Interviewer: How does a small protein grip an exposed strand surrounded by charged side chains? That is the problem at this site on erythromycin 3''-O-methyltransferase from Kiritimatiella glycovorans.

The target is: MGCTLKRNREIRDWLDHSGPAFLRELGVKEGDTVLDFGCGIGSYAIPAARVTGEKGRVLAVDRSGIHLRSVRSRARRANLEDRMEFVKTGGEEHLDRFESDSCDVVLVFDVLQHLGDWAGFLSAVSRVLVPHGLLLVNPSIDSHPGKVDIDKLAETLDAAGFGENGRTRRRLMHYKHMTEDTVFVYGRV

The starting minibinder, 67 residues long, is: MRERRILLRARRYRFRRGDRVYSLEVSVLRLDSGRIIRRADATVVDLRTGDRDEYIGNARRILALLR

Predicted structure:
């Protein structure tokens, strides 16, 4: 079995099976509205759409039109497009279009190093999450060591009204490869 | 098996609200199952910053995001 065939099977398994299981274990539920901020090629948006089901919704947000075309293509092939919205935004940190208390879950995976204003962004995330809503963060501390100041992040999250519920080192998809990294679990207080 | 979609009708709208210009296409599609869906493809240009945002999805949900 060649490396390309093995990688493609790992990606398909992630999108179809282990990714949905990963999100369920972290607290994503059927019927949830999930906002995937910085969704990339859909490594979390597609699994989230499988978990949330027909009564749920996924908002796939990214600054790259190329990324969003890839996510939409994957969603169509999996018959998930009808439960997803695709949002390309150049002003990613404000979330002004999203109603307060409208999302059950926000995913912030491998994107914080690209943001210039964490306080503004995390305040916006707090606003769009329902009371006690779930924030899952992958600051990529294992994949990109030193790129994100974890102490500053923790202070900023606390100031934005989030309580940390835990950190867990998990095998997860990073771009097109399985790796290990740490997921930080927060609840809106 | 991917579900095919047949375009039945499309309407385009363009309007301005404050400093933002909206371009919206709403499409009516028939699925292989015979079900009819409405999809929206919208672009919003913020005249203050030049930012160009795009929204694609269910028409009702996209219109709610744009209000």
């Amino acid at each position: 079995m060649g490396c390309t065939l093995k990688r493609n099977r790992e990606i398909r398994d992630w999108l179809d099976h282990s990714g949905p299981a990963f999100l369920r274990e972290l607290g994503v539920k059927e019927g949830d509205t999930v906002l995937d901020f910085g969704c990339g090629i859909g490594s979390y948006a597609i699994p989230a759409a499988r978990v949330t089901g027909e009564k749920g919704r996924v908002l796939a947000v990214d600054r790259s039109g190329i990324h969003l075309r890839s996510v939409r293509s994957r969603a169509r092939r999996a018959n998930l497009e009808d439960r997803m919205e695709f949002v390309k935004t150049g002003g990613e940190e404000h979330l002004d279009r999203f109603e307060s208390d409208s999302c059950d879950v926000v995913l912030v995976f491998d994107v914080l190093q690209h943001l210039g204003d964490w306080a503004g962004f995390l305040s916006a995330v707090s606003r769009v999450l329902v009371p006690h809503g779930l924030l899952l963060v992958n600051p990529s501390i294992d994949s990109h060591p030193g790129k994100v100041d974890i102490d500053k992040l923790a202070e900023t999250l606390d100031a934005a009204g989030f309580g940390e519920n835990g950190r867990t080192r998990r095998r997860l998809m990073h771009y097109k490869h399985m790796t290990e990294d740490t997921v930080f679990v927060y609840g809106r207080v | 098996m991917r579900e095919r979609r047949i375009l039945l009708r499309a309407r385009r709208y363009r309007f301005r609200r404050g400093d933002r210009v909206y371009s919206l296409e709403v499409s009516v599609l028939r699925l292989d199952s015979g079900r009819i869906i409405r999809r929206a493809d919208a672009t919003v240009v913020d005249l203050r910053t030049g930012d160009r945002d795009e929204y694609i999805g269910n028409a009702r949900r996209i219109l709610a995001l744009l209000r």

Designer: Its fourth strand pairs with the target's strand around Phe86 and Lys88, with Arg72, Glu81, Asp82 and Arg97 of the target nearby. Every structure and outcome here is computed, and no binding is measured. All mutations are in the binder.

Interviewer: Tyr55, on that fourth strand, rests against target Val87 and Arg97, and the helix residue Leu65 against target Phe98. Would Y55M with L65Q disrupt binding?

Designer: Yes, predicted binding falls sharply, and no reliable pose emerges. Losing an aromatic ring or making a hydrophobic contact polar could each be responsible.

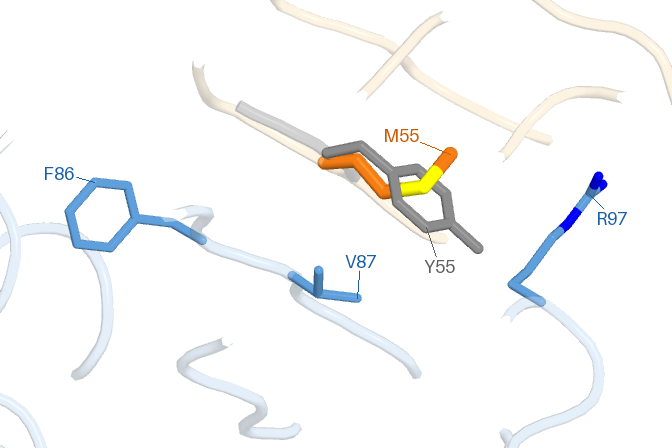
Y55M is overlaid on the earlier pose near target Phe86, Val87 and Arg97, with the old side chain gray, the new orange and the target blue. Each close-up shows one of several predicted models, with close polar atoms joined by dashes; the discussion ignores those that don't recur across predictions.

Interviewer: Arg2 lies against target Arg76 and Arg77, Arg39 forms salt bridges with target Glu81 and Asp82, and Leu66's backbone bonds to target Arg97. With R2D, R39Y and L66Y, would binding stay the same?

Designer: No, it is predicted to drop steeply. The binder has no clear placement, and the causes cannot be separated.

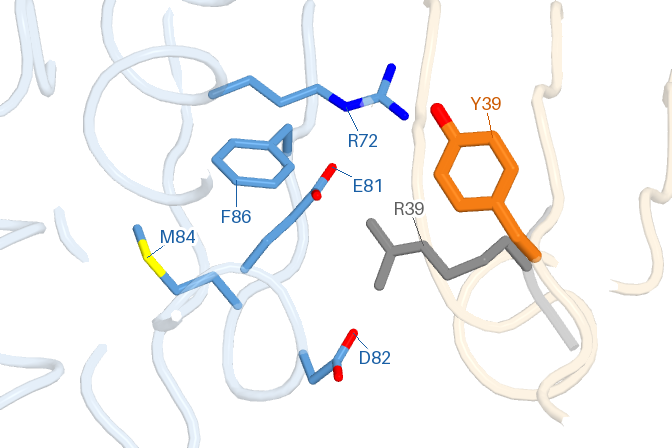
R39Y is overlaid on the earlier pose near target Arg72, Glu81 and Asp82.

Interviewer: Asp53 hydrogen-bonds to target Thr89 and Gly90, while Gly57 grazes target Met84 and Glu85. After D53N and G57K, does binding go down?

Designer: Yes, far down in the model, with no dependable pose. Asparagine may accept those bonds less well, or lysine may crowd the paired strands.

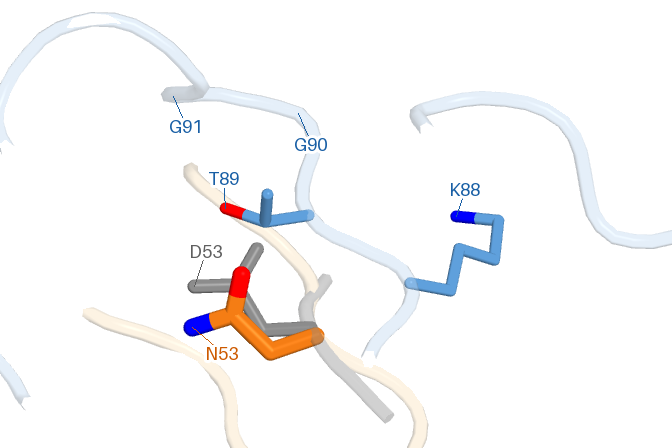
D53N is overlaid on the earlier pose near target Thr89 and Gly90.

Interviewer: Arg52 and Glu54 bond to target Lys88 through their backbones, and Glu54 also leans on it. Is R52W with E54D a gain or a loss?

Designer: Seemingly a large loss, with no convincing complex predicted. Aspartate is shorter and less suited to strands, though the bulky tryptophan may contribute.

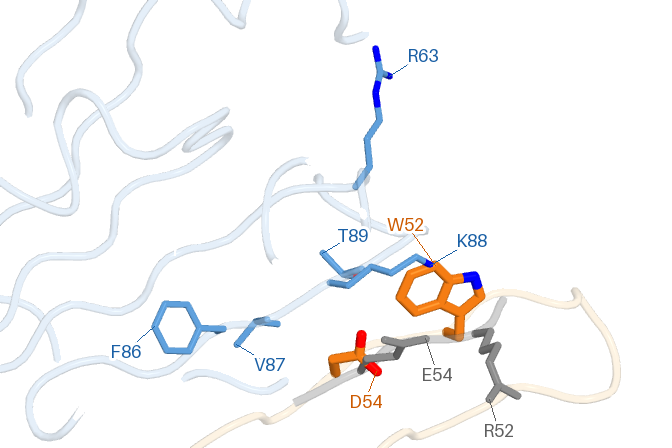
E54D and R52W are overlaid on the earlier pose near target Val87, Lys88 and Thr89.

Interviewer: On the second strand, Arg20 sits near the like charge of target Arg97. On the third, Ile37 brushes target Asp82. Would R20Y with I37L disrupt binding?

Designer: Yes, the prediction is much worse. Tyr20 hardly reaches Arg97, Leu37 packs against Asp82, and binder Arg52 gains a backbone bond to target Gly90. These contacts don't explain the loss.

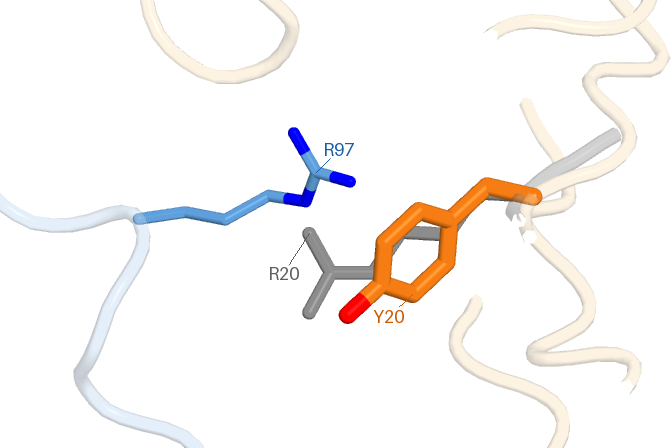
R20Y is shown beside target Arg97.

Interviewer: Ile56 pairs its backbone with target Phe86 and packs against that residue and target Arg72. If I56Y were the only difference, would binding stay the same?

Designer: No, predicted binding increases, and this candidate becomes the running best. Tyr56 keeps those contacts and adds packing and a hydrogen bond with target Glu81, while binder Arg39 trades its Glu81 salt bridge for a bond to that residue's backbone. The ring probably fills the space better while bringing a hydroxyl to the carboxylate.

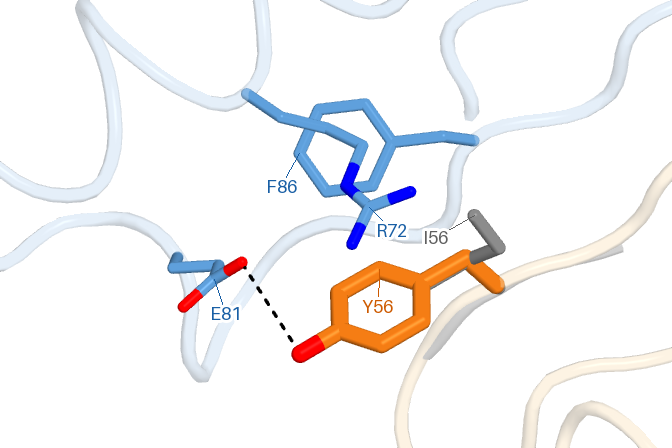
I56Y is shown among target Arg72, Glu81 and Phe86.

Interviewer: Ala10, on the first strand, has no lasting target contact. After A10V, does binding go down?

Designer: Yes, the prediction is plainly worse. Val10 stays clear too, but binder Arg2 leaves target Arg76, and binder Leu65 loses a backbone bond to target Arg97. The extra bulk may shift the binder's own fold.

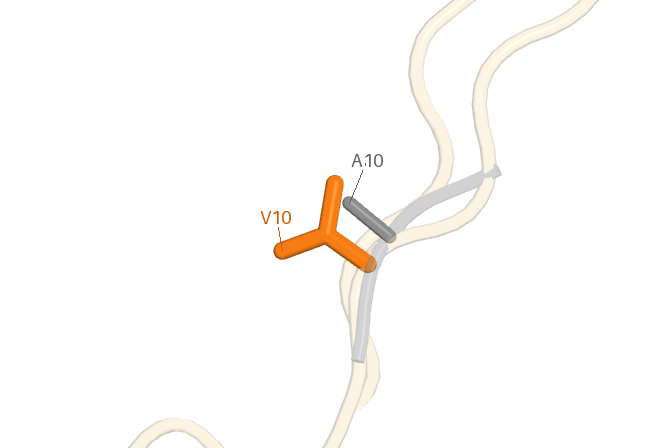
A10V is shown with no target residue close enough to draw.

Interviewer: Glu54 pairs with target Lys88, and the terminal Arg67 skims target Arg97. Is E54N with R67W a gain or a loss?

Designer: A heavy predicted loss, without a trustworthy pose. Position 54 is again shortened, but tryptophan could share the blame.

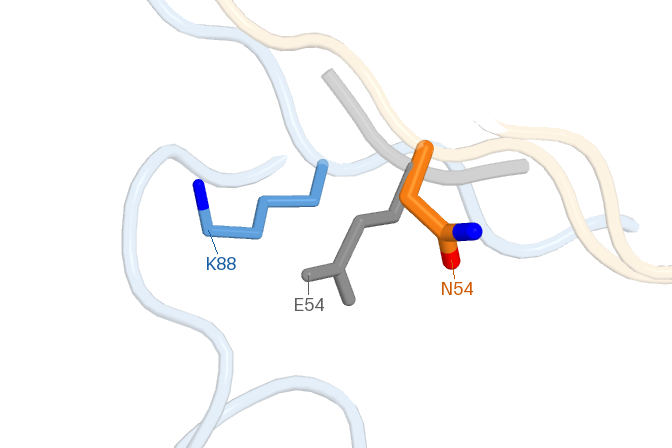
E54N is shown beside target Lys88.

Interviewer: Would E54V alone, at that same contact with Lys88, disrupt binding?

Designer: Yes, severely, in the prediction. Val54 keeps the pairing and packing, but bonds involving binder Arg39, Arg52 and Leu65 disappear. Valine suits strands, so I infer that glutamate's length and charge matter beside the lysine, consistent with the aspartate and asparagine candidates.

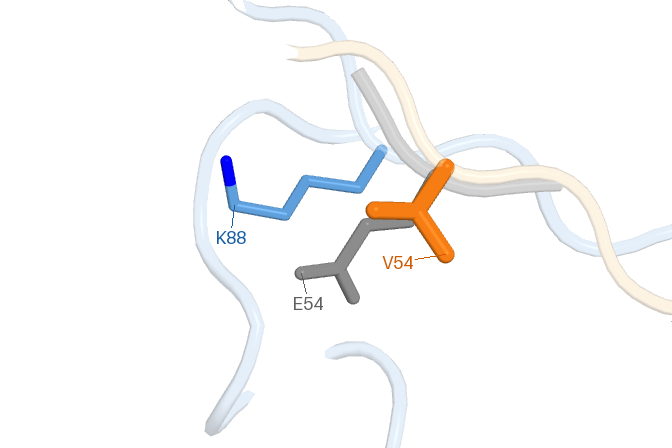
E54V is shown beside target Lys88.

Interviewer: Ile37 just reaches target Asp82, while Asp53 rests on target Thr89 and bonds to Gly90's backbone. With I37R and D53Q, would binding stay the same?

Designer: No, the model has it decreasing greatly. Arg37 gains a salt bridge with Asp82, but Gln53 abandons the old contacts for target His94. Leaving that turn may cost more than the bridge repays.

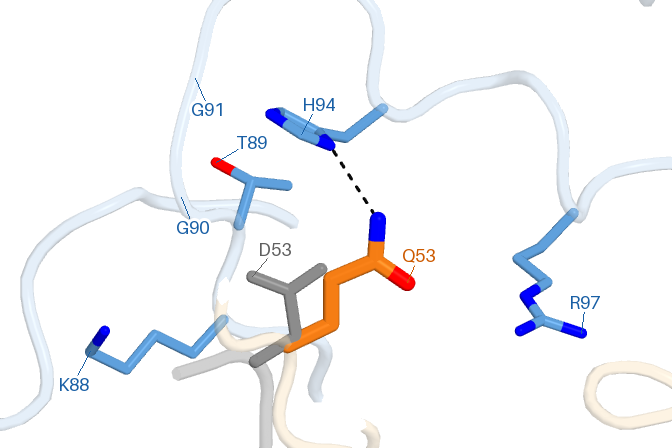
D53Q is shown near target Thr89, Gly90 and His94.

Interviewer: Gly57 has only glancing contact with target Met84 and Glu85. After G57N alone, does binding go down?

Designer: Yes, predicted binding collapses, leaving no settled pose. As the lysine candidate also suggests, this spot may lack room for a side chain or need glycine's backbone freedom.

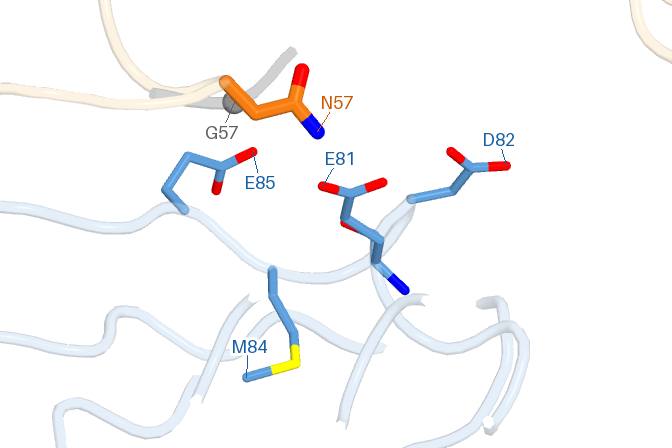
G57N is overlaid on the earlier pose near target Met84 and Glu85.

Interviewer: Arg2 touches target Arg76 and Arg77, Arg5 forms salt bridges with target Glu81 and Asp82, and Asp53 holds target Thr89 and Gly90. Are R2S, R5W and D53S together a gain or a loss?

Designer: Seemingly a major loss, since the model finds no firm placement. Both ends of the interface change, so neither can be singled out.

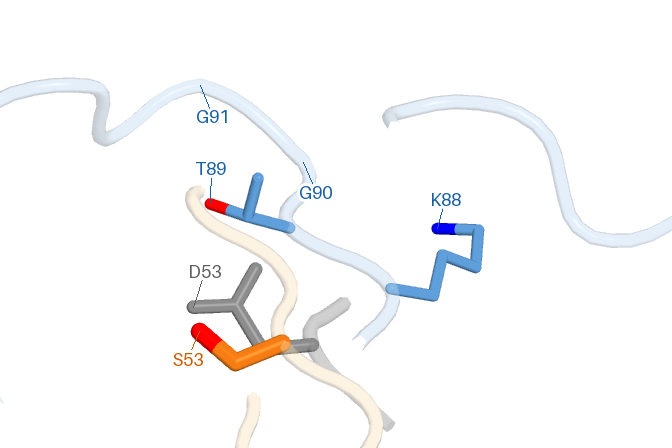
D53S is overlaid on the earlier pose near target Thr89 and Gly90.

Interviewer: Val28 has no persistent target contact, and Asp51 grazes target Gly91. Would V28T with D51N disrupt binding?

Designer: No, predicted binding looks about the same, and the running best stands. Neither new residue makes steady contact, so these conservative swaps probably have little to disturb.

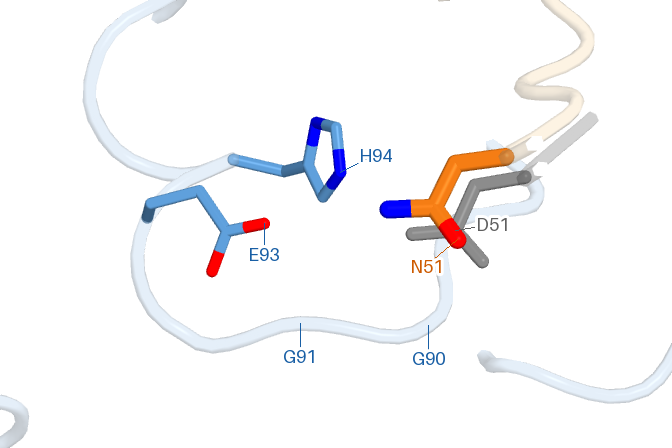
D51N is shown near target Gly90, Gly91 and Glu93.

Interviewer: Arg2, in the opening loop, lies on target Arg76 and Arg77, and Ile37 brushes target Asp82. With R2P and I37M, would binding stay the same?

Designer: No, it is predicted to increase, and both mutations join Tyr56 in the running best. Pro2 keeps the packing and Met37 settles against Asp82, although binder Arg5 loses its bridge there. Proline may stiffen the loop while removing a repelling charge, but methionine's reach could matter as much.

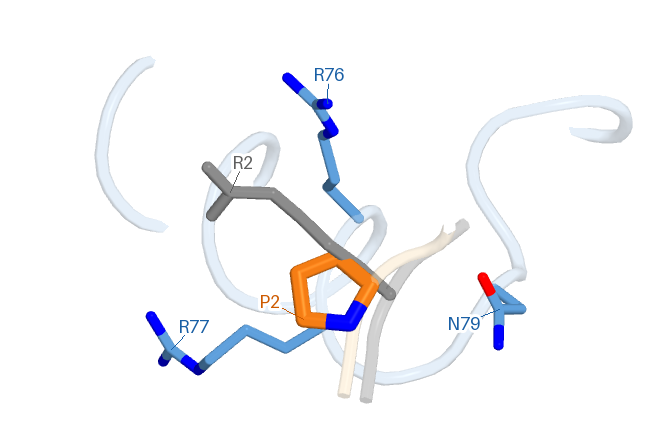
R2P is shown near target Arg76, Arg77 and Asn79.

Interviewer: Leu24 stays off the target, Arg39 bonds to the backbone of target Glu81, and Asn58's backbone bonds to target Glu85. After L24I, R39M and N58R, does binding go down?

Designer: No, it goes up in the prediction, and all three are carried forward. Ile24 stays away, Met39 packs against Glu81, and Arg58 against target Asp82. Long side chains may cover this acidic loop well, though no single mutation can take the credit.

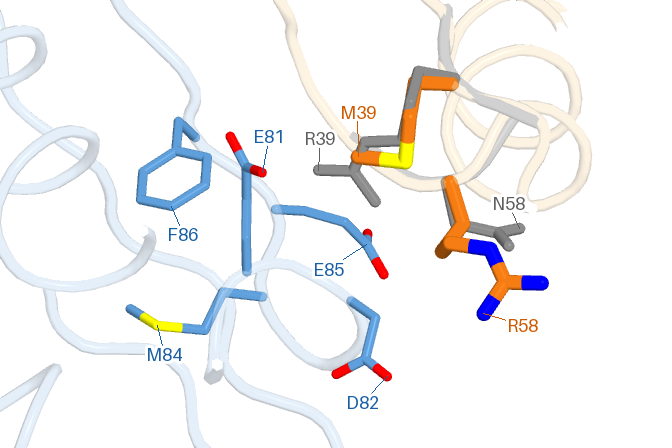
R39M and N58R are shown near target Glu81, Asp82 and Glu85.

Interviewer: Pro2 now rests on target Arg77. Is P2L a gain or a loss?

Designer: A large predicted loss. Leu2 touches both Arg76 and Arg77, but binder Glu3 loses its backbone bond to target Asn79, and binder Asp53 switches its hydrogen bond from target Thr89 to Gly90. Loop shape may count for more here than added packing.

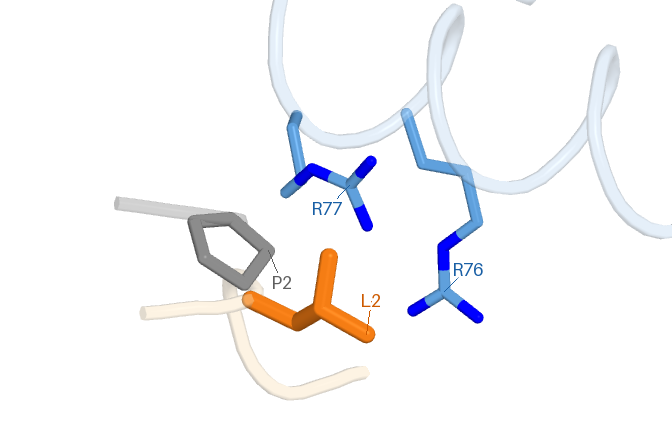
P2L is shown near target Arg76 and Arg77, with the old binder overlaid on the new pose.

Interviewer: Tyr22 hydrogen-bonds to target Arg97, which Leu66 only skims, and Tyr56 sits among target Arg72, Glu81 and Phe86. Would Y22L, Y56R and L66Y disrupt binding?

Designer: Yes, the prediction is far worse, with no credible pose. Two hydrogen-bonding rings go, and Arg56 would bring positive charge near Arg72. Any of the mutations might contribute.

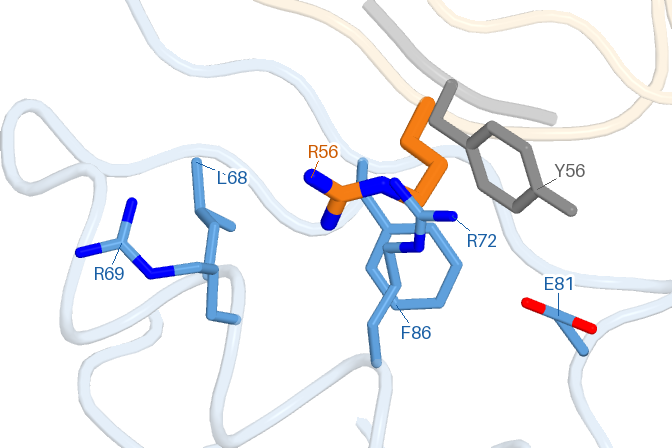
Y56R is overlaid on the earlier pose near target Arg72, Glu81 and Phe86.

Interviewer: Which design is best overall?

Designer: The one carrying R2P, L24I, I37M, R39M, I56Y and N58R. Its predicted binding is far better than the start's, with a confidently modelled interface.

Its sequence is: MPERRILLRARRYRFRRGDRVYSIEVSVLRLDSGRIMRMADATVVDLRTGDRDEYYGRARRILALLR

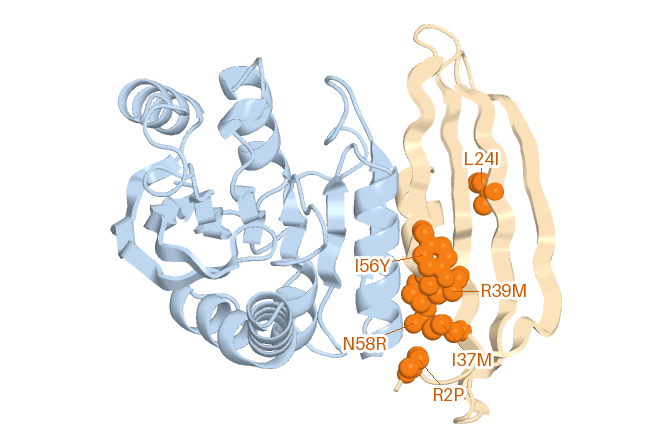
The final complex shows the target in pale blue, the binder in pale orange and the changed side chains as orange spheres.

Interviewer: What does this target want from a binder?

Designer: The predictions favor a strand paired with target Phe86 and Lys88. Along it, single mutations support a long acidic glutamate at binder position 54, a ring with a hydroxyl at 56, and glycine at 57. They also favor proline over leucine at 2.

Less certainly, because the mutations come in groups, they favor Asp53 at target Thr89, Tyr22 and Tyr55 at target Arg97, Leu65 on target Phe98, and long side chains at 37, 39 and 58 over target Glu81 and Asp82.

They argue against shortening Glu54, adding a side chain at 57 or enlarging Ala10 to valine, and against assuming that a new salt bridge or extra packing outweighs the contacts it displaces.